# Designing a minibinder against an AraC family regulator

The surface this binder covers is a patchwork of helices and loops, with aromatic and aliphatic side chains set among polar and charged ones. It belongs to an AraC family transcriptional regulator from Burkholderiaceae, and the sequence shown may be a single domain of that protein.

Target sequence: MARAFLTHQQIFDQSVEHLLSQGGASLLPRGGGAYRGRCGGCPVGALVRPNDYRTSMEGVPVRFVIAEAVRIPGYMDAGVAALKRALLRARINIYSRETIELLSCLQNVHDVFGIWEWNDRLRSIARQFGLSTHSLMRAA

Starting binder, 63 residues with three helices: MEEEYKEIAKEILKNIEESGQDPQKYKKLLNMVFVLQIQVDNGIPIDEVQFEKMKEEFKKVYG

The two are predicted to dock like this:
């Protein structure tokens, strides 16, 4: 790799800024979060460059990027491949389990919790991963 | 709480395996299990708020 990967702090800060700016979840019709929807996207989707987004990514948990940990349904292969490529191009270390775990937790905040719960959930993630919550102070 | 989590997570994964239902339908529930398992794997106390949400979603899907 010629470019440095984003740090966990950078990933967290960008996710916080995105979520608080968006001010609401972007959900799929059948439930679950959208990477790109009419009202925005999940924090993982926000990291993906517009030109790297593929609709096949929708419905794929970011956790599936770690092939060793999950048997992935074959119909999701194209979406997982697209997500891996998009994340790598966004300077995300897809080879780091901890990085993908951080992304999974961040995606969960958007997909599962109401906006009134996001601050507390993001502070919990920061504590779990040893991260600064400075971005929560400025964006609140 | 960890013991209760392990029982429920095992049941969730078993139901998904046995149902033959579309795994995309279970994306949210699977992700909830994944997030809690990270805490267990790292020796971190289970987040009660996260766990209650998982139990709620499990009931919604399987009644």
């Amino acid at each position: 790799m010629a470019r440095a990967f984003l740090t966990h702090q950078q990933i967290f800060d960008q996710s916080v800024e995105h979520l608080l700016s968006q001010g609401g979840a972007s959900l799929l019709p059948r439930g679950g979060g959208a990477y790109r929807g009419r009202c925005g996207g999940c924090p993982v989707g926000a990291l993906v460059r517009p030109n790297d987004y593929r609709t096949s990514m929708e419905g794929v948990p970011v956790r599936f990027v770690i092939a060793e940990a999950v048997r992935i349904p074959g119909y999701m292969d194209a979406g997982v491949a697209a997500l891996k490529r998009a994340l790598l191009r966004a300077r995300i270390n897809i080879y780091s389990r901890e990085t993908i775990e951080l992304l999974s937790c961040l995606q969960n905040v958007h997909d599962v919790f109401g906006i009134w719960e996001w601050n507390d959930r993001l502070r919990s993630i920061a504590r779990q991963f040893g991260l600064s919550t400075h971005s929560l102070m400025r964006a609140a | 709480m960890e013991e209760e989590y392990k029982e429920i997570a095992k049941e969730i994964l078993k139901n998904i395996e046995e149902s033959g239902q579309d795994p995309q339908k279970y994306k949210k529930l699977l992700n909830m299990v994944f997030v809690l398992q990270i805490q267990v794997d790292n020796g971190i106390p289970i987040d009660e708020v996260q766990f209650e949400k998982m139990k709620e979603e499990f009931k919604k899907v399987y009644g």

All structures and outcomes here are computed rather than measured, with each mutation judged by how a predicted interface scores. Mutations are always in the binder, and each trial starts from the best design so far.

## Trial 1: Asp22→Glu

Asp22, in a binder loop, only grazes the target's Arg30 and Tyr75. What does a longer acidic side chain do?

Predicted binding is essentially unchanged, and the starting design stays. Glu22 meets the same residues just as lightly, so its extra reach seems to add little.

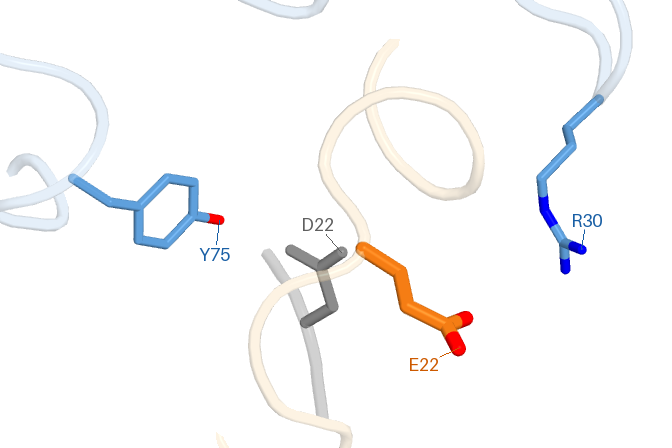
Asp22→Glu beside target Arg30 and Tyr75, with the old side chain gray, the new one orange and target residues blue. These views use one predicted model apiece and draw its polar contacts as dashes; the discussion ignores those that don't recur across predictions.

## Trial 2: Asp22→Glu and Met32→His

Met32 on helix 2 rests against target Val112, while Asp22 skims target Arg30 and Tyr75. How does the design fare with histidine at 32 and glutamate at 22?

It is inferior by the score and is set aside. Glu22 now forms a salt bridge with target Arg30, His32 still meets Val112, and binder Lys28 gains a hydrogen bond to the backbone of target Gly31. Since Asp22→Glu alone makes little difference, the likely cost is a polar histidine against a nonpolar valine.

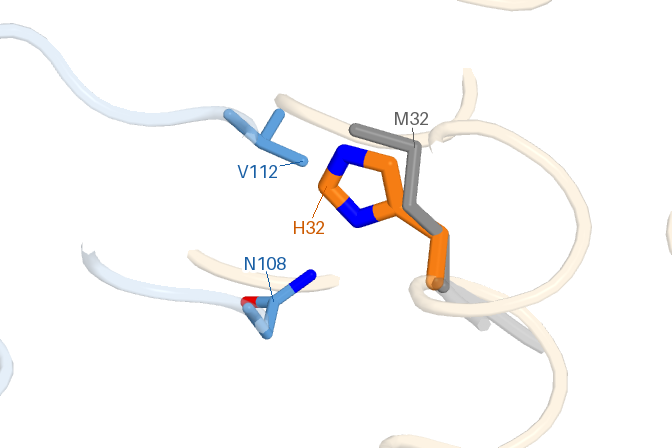
Met32→His with target Asn108 and Val112.

## Trial 3: Val35→Ser and Val49→Asp

Val35 on helix 2 sits against target Cys105 and Asn108, and Val49 on helix 3 against target Phe113 and Arg121. What if both become polar?

Predicted affinity decreases, so both valines stay. Ser35 hydrogen-bonds to target Asn108 but leaves Cys105, and binder Gln50 loses its own bond to Asn108. Asp49 pairs with target Arg121 but leaves Phe113 and lies near the like charge of Glu117. Lost nonpolar packing and charge repulsion may both contribute.

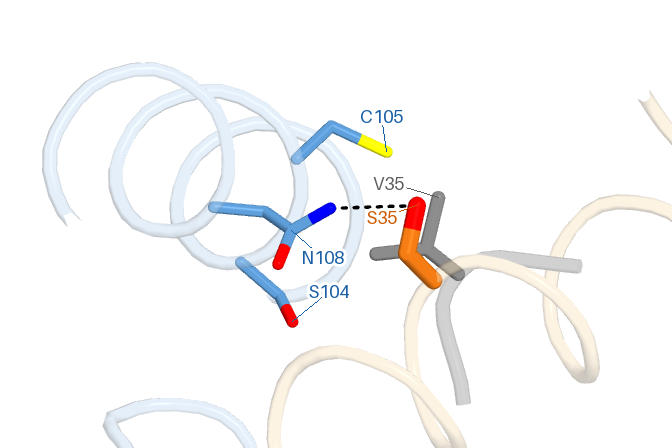
Val35→Ser with target Ser104, Cys105 and Asn108.

## Trial 4: Lys28→Tyr and Val49→Arg

Lys28 on helix 2 leans on target Val112, and Val49 on target Phe113 and Arg121. What follows from a ring at 28 and a positive charge at 49?

The pair is expected to reduce affinity and is not kept. Tyr28 maintains the Val112 contact, while Arg49 exchanges the valine's packing for a salt bridge with target Glu117. Either charge at 49 thus gives up Phe113, a plausible cost, though neither is tested alone.

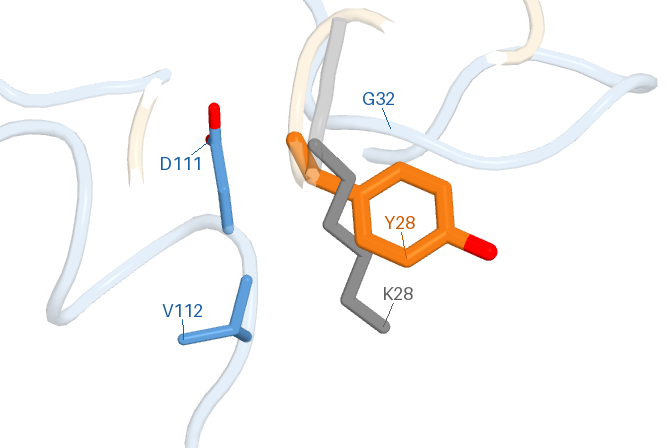
Lys28→Tyr with target Gly32, Asp111 and Val112.

## Trial 5: Ile38→His

Ile38 on helix 2 lies against target Glu101. Does a side chain capable of hydrogen bonding make a difference?

The score barely moves, and Ile38 remains. His38 hydrogen-bonds to target Glu101 and reaches Phe129. Elsewhere, binder Pro23 meets target Met76 and binder Asn31 bonds to target Gln107. The new polar contacts may only repay the cost of removing water from those groups.

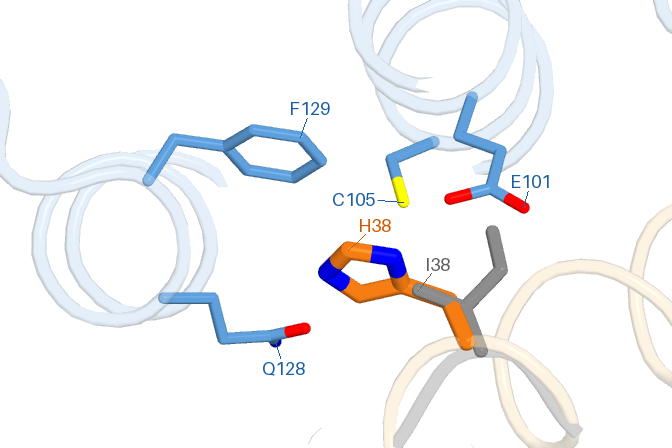
Ile38→His with target Glu101, Cys105, Gln128 and Phe129.

## Trial 6: Asp22→Thr and Asn31→Asp

Asp22 brushes target Arg30 and Tyr75, and Asn31 on helix 2 lightly contacts target Ser104, Gln107 and Asn108. What happens when the negative charge moves from 22 to 31?

Predicted binding is greatly reduced, and both mutations are dropped. The binder has no reliable modelled position, so its contacts cannot explain the result. Repulsion between Asp31 and nearby target Asp111 is one possibility, but Thr22 could also matter.

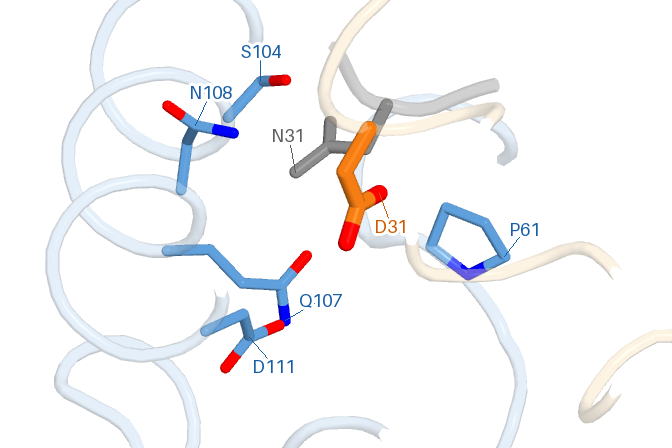
Asn31→Asp with target Ser104, Gln107, Asn108 and Asp111.

## Trial 7: Ile16→Phe

Ile16 on helix 1 makes no consistent contact with the target. What does a larger, aromatic side chain do here?

Predicted affinity increases, making this the best design so far. Phe16 settles against target Phe64, Val70, Pro73 and Met76. Binder Leu13 also reaches target Val70, binder Glu17 hydrogen-bonds to the backbone of target Arg71, and the backbone of binder Gly20 bonds to target Tyr75. The ring appears to cover a hydrophobic patch and bring helix 1 into the interface.

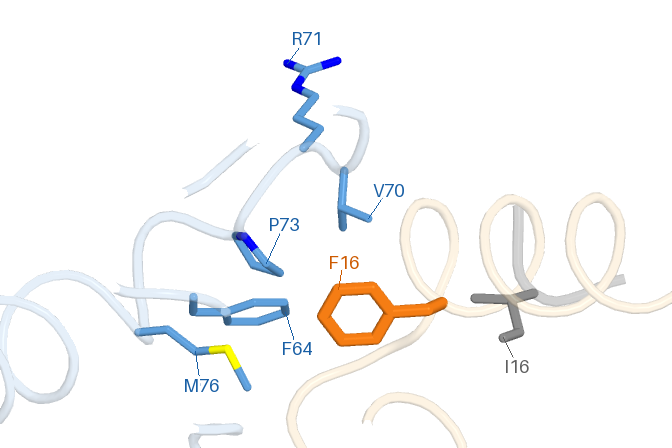
Ile16→Phe with target Phe64, Val70, Pro73 and Met76.

## Trial 8: Tyr26→Thr and Asn42→Lys

Neither Tyr26 nor Asn42, both on helix 2, is in lasting contact with the target. Does changing them matter?

The variant is superior by the score, and both mutations are carried forward. Thr26 stays out of contact, and Lys42 only grazes target Gln128. Binder Gly20 and Gln21 lose a hydrogen bond and packing, respectively, with target Tyr75, and binder Lys53 loses its salt bridge with target Glu117. These contacts do not explain the gain, and neither mutation can be credited alone.

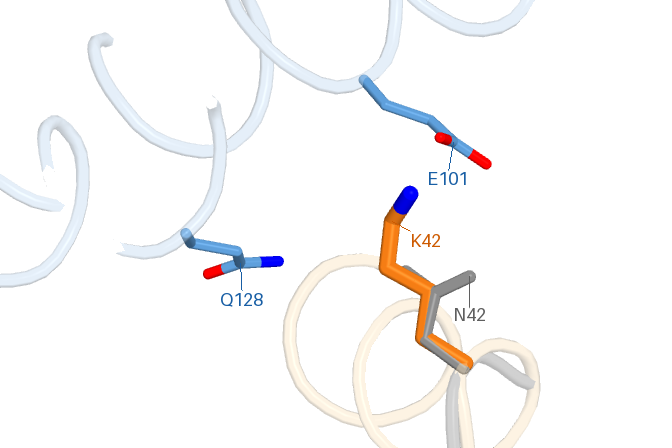
Asn42→Lys with target Glu101 and Gln128.

## Trial 9: Lys27→Tyr and Asn31→Tyr

Lys27 on helix 2 runs along target Gly59, Val60 and Pro61, hydrogen-bonds to the backbone of target Gly33 and pairs with target Asp111. Asn31 skims target Ser104, Gln107 and Asn108. How do two tyrosines compare?

Predicted affinity decreases sharply, and neither is kept. No dependable arrangement of the complex emerges. Tyrosine cannot reproduce the lysine's salt bridge, and two rings may crowd the site, but their separate effects are unknown.

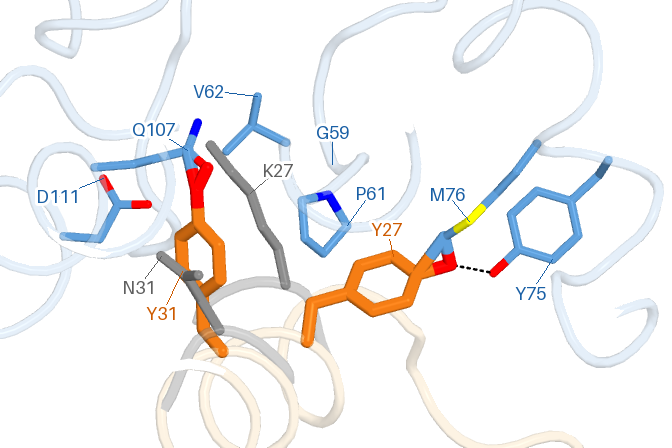
Lys27→Tyr and Asn31→Tyr with target Gly59, Pro61, Gln107 and Asp111.

## Trial 10: Ile44→Leu

Ile44, in the loop after helix 2, just reaches target Gln128. What does moving its branch point do?

The two designs are about level by the score, so Ile44 stays. Leu44 has no persistent target contact, and binder Pro23 comes off target Tyr75. The light touch on Gln128 probably contributes little.

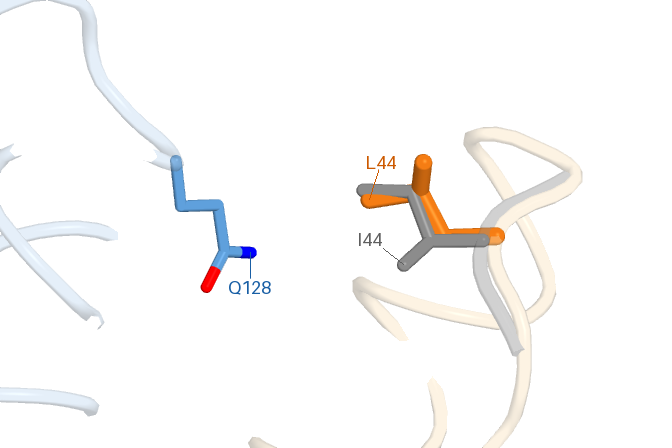
Ile44→Leu with target Gln128.

## Trial 11: Phe16→Leu

Phe16 covers target Phe64, Val70, Pro73 and Met76. How does leucine, also hydrophobic, compare?

Predicted binding is reduced, and Phe16 is retained. Leu16 makes no stable contact, binder Leu13 leaves target Val70, and binder Glu17 leaves target Arg71, although binder Lys53 regains target Glu117. Like isoleucine, leucine seems to lack the reach and broad face that this patch favors.

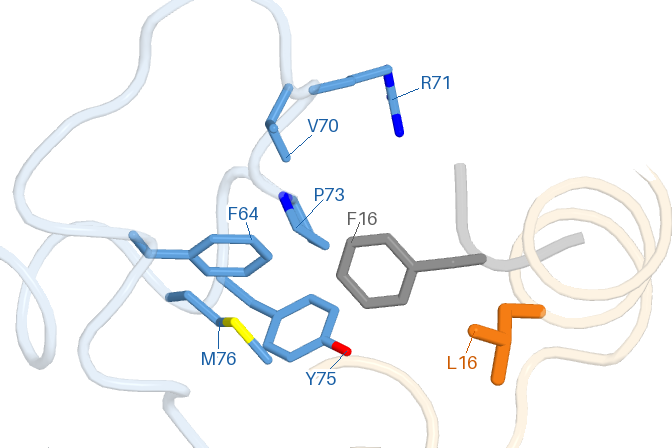
Phe16→Leu with target Phe64, Val70, Pro73 and Met76.

## Trial 12: Glu17→Gln

Glu17 on helix 1 rests on target Arg71 and hydrogen-bonds to its backbone. What does removing the charge do?

Expected affinity stays about the same, and Glu17 remains. Gln17 preserves the backbone bond without the packing, while binder Phe16 and Asp22 lose packing against target Val70 and Arg30, respectively. A backbone hydrogen bond needs no charge, which may explain the tolerance.

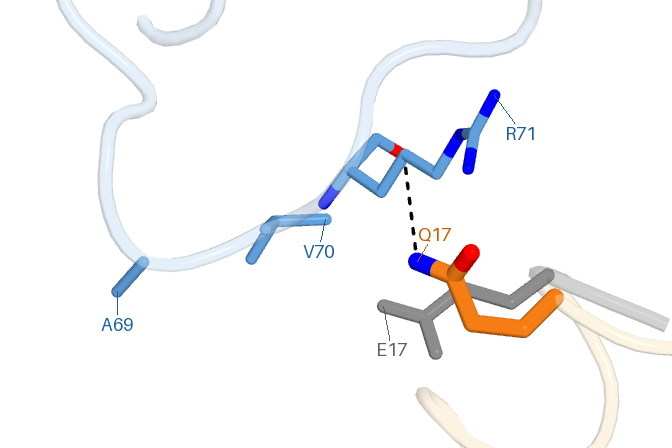
Glu17→Gln with target Ala69, Val70 and Arg71.

## Trial 13: Lys27→Phe

Lys27 lays its hydrocarbon stem along target Gly59, Val60 and Pro61 and makes polar links to target Gly33 and Asp111. What if a nonpolar ring takes its place?

The variant is far inferior by the score and is discarded. Phe27 still lies along Gly59, Val60 and Pro61, but the hydrogen bond and salt bridge are gone. Binder Pro23 and Leu30 also lose target Gly59 and Pro61, respectively. This suggests that the lysine's charged tip supplies something packing cannot.

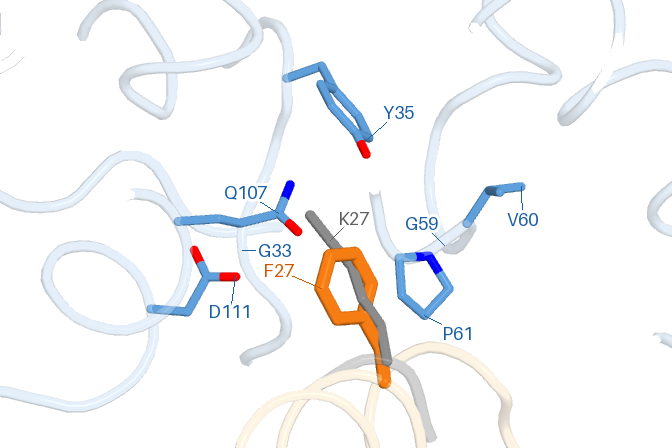
Lys27→Phe with target Gly33, Gly59, Val60, Pro61 and Asp111.

## Trial 14: Met32→Ile

Met32 contacts target Val112. How does a shorter, branched side chain fare?

This mutation is expected to enhance affinity and joins the best design so far. Ile32 keeps the Val112 contact, and neighboring binder Asn31 gains a hydrogen bond to target Asn108. Less flexible than methionine and less polar than histidine, isoleucine may sit more snugly against the valine.

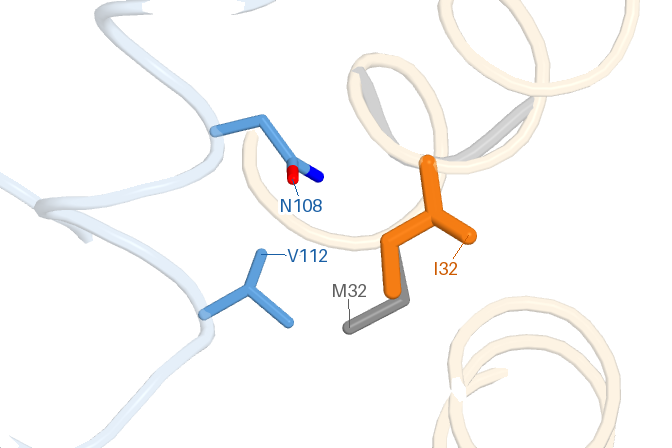
Met32→Ile with target Asn108 and Val112.

## Trial 15: Asn31→Leu and Gln50→Tyr

Asn31 now hydrogen-bonds to target Asn108 and the backbone of target Ser104. Gln50 on helix 3 also bonds to Asn108 and touches target Phe113. What comes of replacing both amides?

Predicted affinity decreases steeply, so the amides stay. Leu31 meets target Pro61, Gln107 and Asp111 and bonds to Asn108 through its backbone, while Tyr50 lies against target Phe113 and Arg121. Binder Gln21 and Pro23 lose target Tyr75. The added packing apparently cannot replace the side-chain hydrogen bonds, though either mutation could dominate.

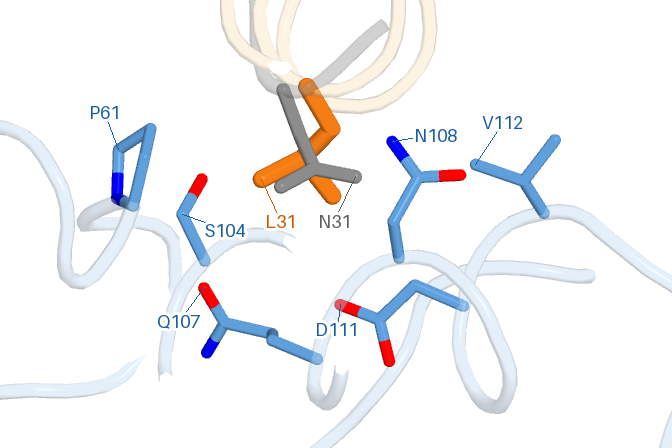
Asn31→Leu with target Pro61, Ser104, Gln107, Asn108 and Asp111.

## Trial 16: Phe16→Met and Gln50→Ile

Phe16 sits on target Phe64, Val70, Pro73 and Met76, while Gln50 bonds to target Asn108 and touches Phe113. How do methionine and isoleucine serve in their places?

Predicted binding is much reduced, and neither is adopted. Met16 has no regular contact with the patch. Ile50 keeps Phe113 but loses Asn108, and binder Asn31 loses its bonds to target Ser104 and Asn108. Disruption at both sites probably contributes.

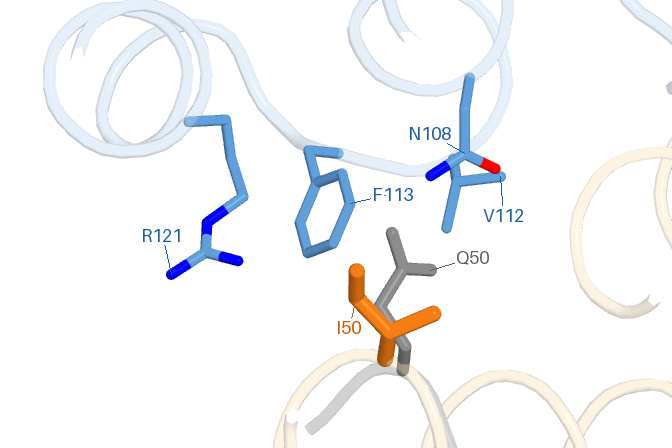
Gln50→Ile with target Asn108, Val112, Phe113 and Arg121.

## Trial 17: Asp41→Gln

Asp41 on helix 2 lies near target Glu101, which is also negative. What does a neutral side chain change?

Predicted binding is about unchanged, and Asp41 stays. Gln41 removes the like-charge pairing but only brushes Glu101. Any repulsion here may already be softened by water.

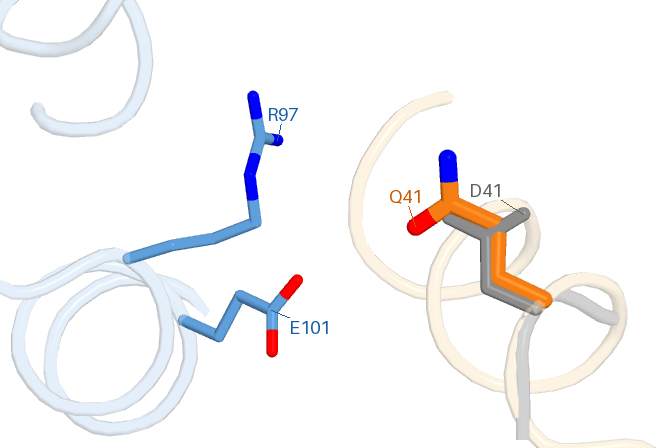
Asp41→Gln with target Arg97 and Glu101.

## Trial 18: Lys27→Leu

Lys27 links to target Gly33 and Asp111 while lying along target Gly59, Val60 and Pro61. How does a compact aliphatic side chain compare?

Leucine is expected to reduce affinity greatly, so Lys27 remains. Of the lysine's partners, Leu27 keeps only Pro61. Binder Leu30 gains target Phe64, but binder Gln21, Asp22 and Pro23 lose links to target Tyr75, Arg30 and Gly59, respectively. As with the aromatic replacements, the likely cause is loss of a long, positively charged side chain.

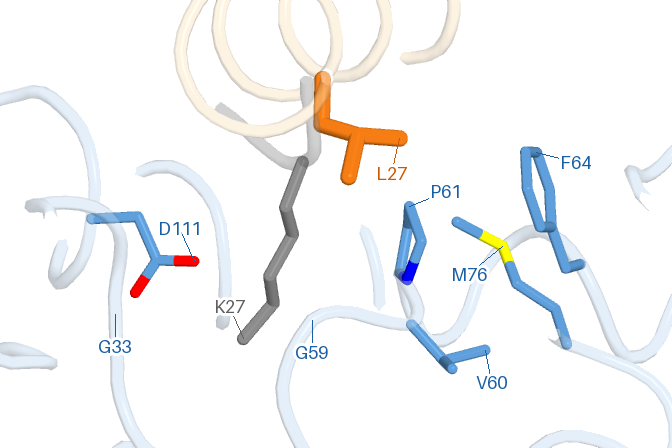
Lys27→Leu with target Gly33, Gly59, Val60, Pro61 and Asp111.

## The design with Ile16→Phe, Tyr26→Thr, Met32→Ile and Asn42→Lys

The best design overall comes from trial 14. It is far superior to the start by the score, and its interface is predicted with confidence.

Final sequence: MEEEYKEIAKEILKNFEESGQDPQKTKKLLNIVFVLQIQVDKGIPIDEVQFEKMKEEFKKVYG

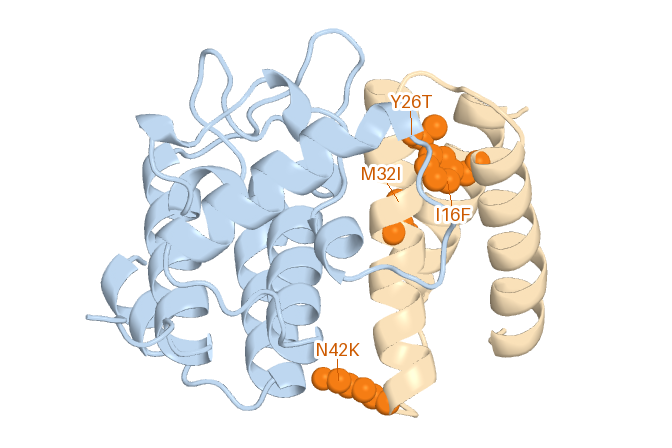
The whole final complex, with the target pale blue, the binder pale orange and the side chains that differ from the start as orange spheres.

## What this target wants from a binder

The predictions most clearly favor lysine at binder position 27, reaching target Gly33 and Asp111, and phenylalanine at 16, covering target Phe64, Val70, Pro73 and Met76. At 32 they favor a branched nonpolar side chain, isoleucine, against target Val112.

They also appear to favor amides at binder positions 31 and 50, hydrogen-bonded to target Asn108, and valines at 35 and 49, though this evidence comes only from paired mutations. Binder Thr26 and Lys42 are favored together, for no evident structural reason. Binder Phe34 lies against target Pro61, Arg63, Phe64 and Val70, but its role is untested.

The predictions argue against uncharged hydrophobic or aromatic residues at binder position 27, aliphatic residues at 16, and probably histidine at 32 or a charge at 49. They are largely indifferent to the single mutations tried at 17, 22, 38, 41 and 44, so an extra modelled hydrogen bond or a relieved charge pairing need not raise predicted affinity.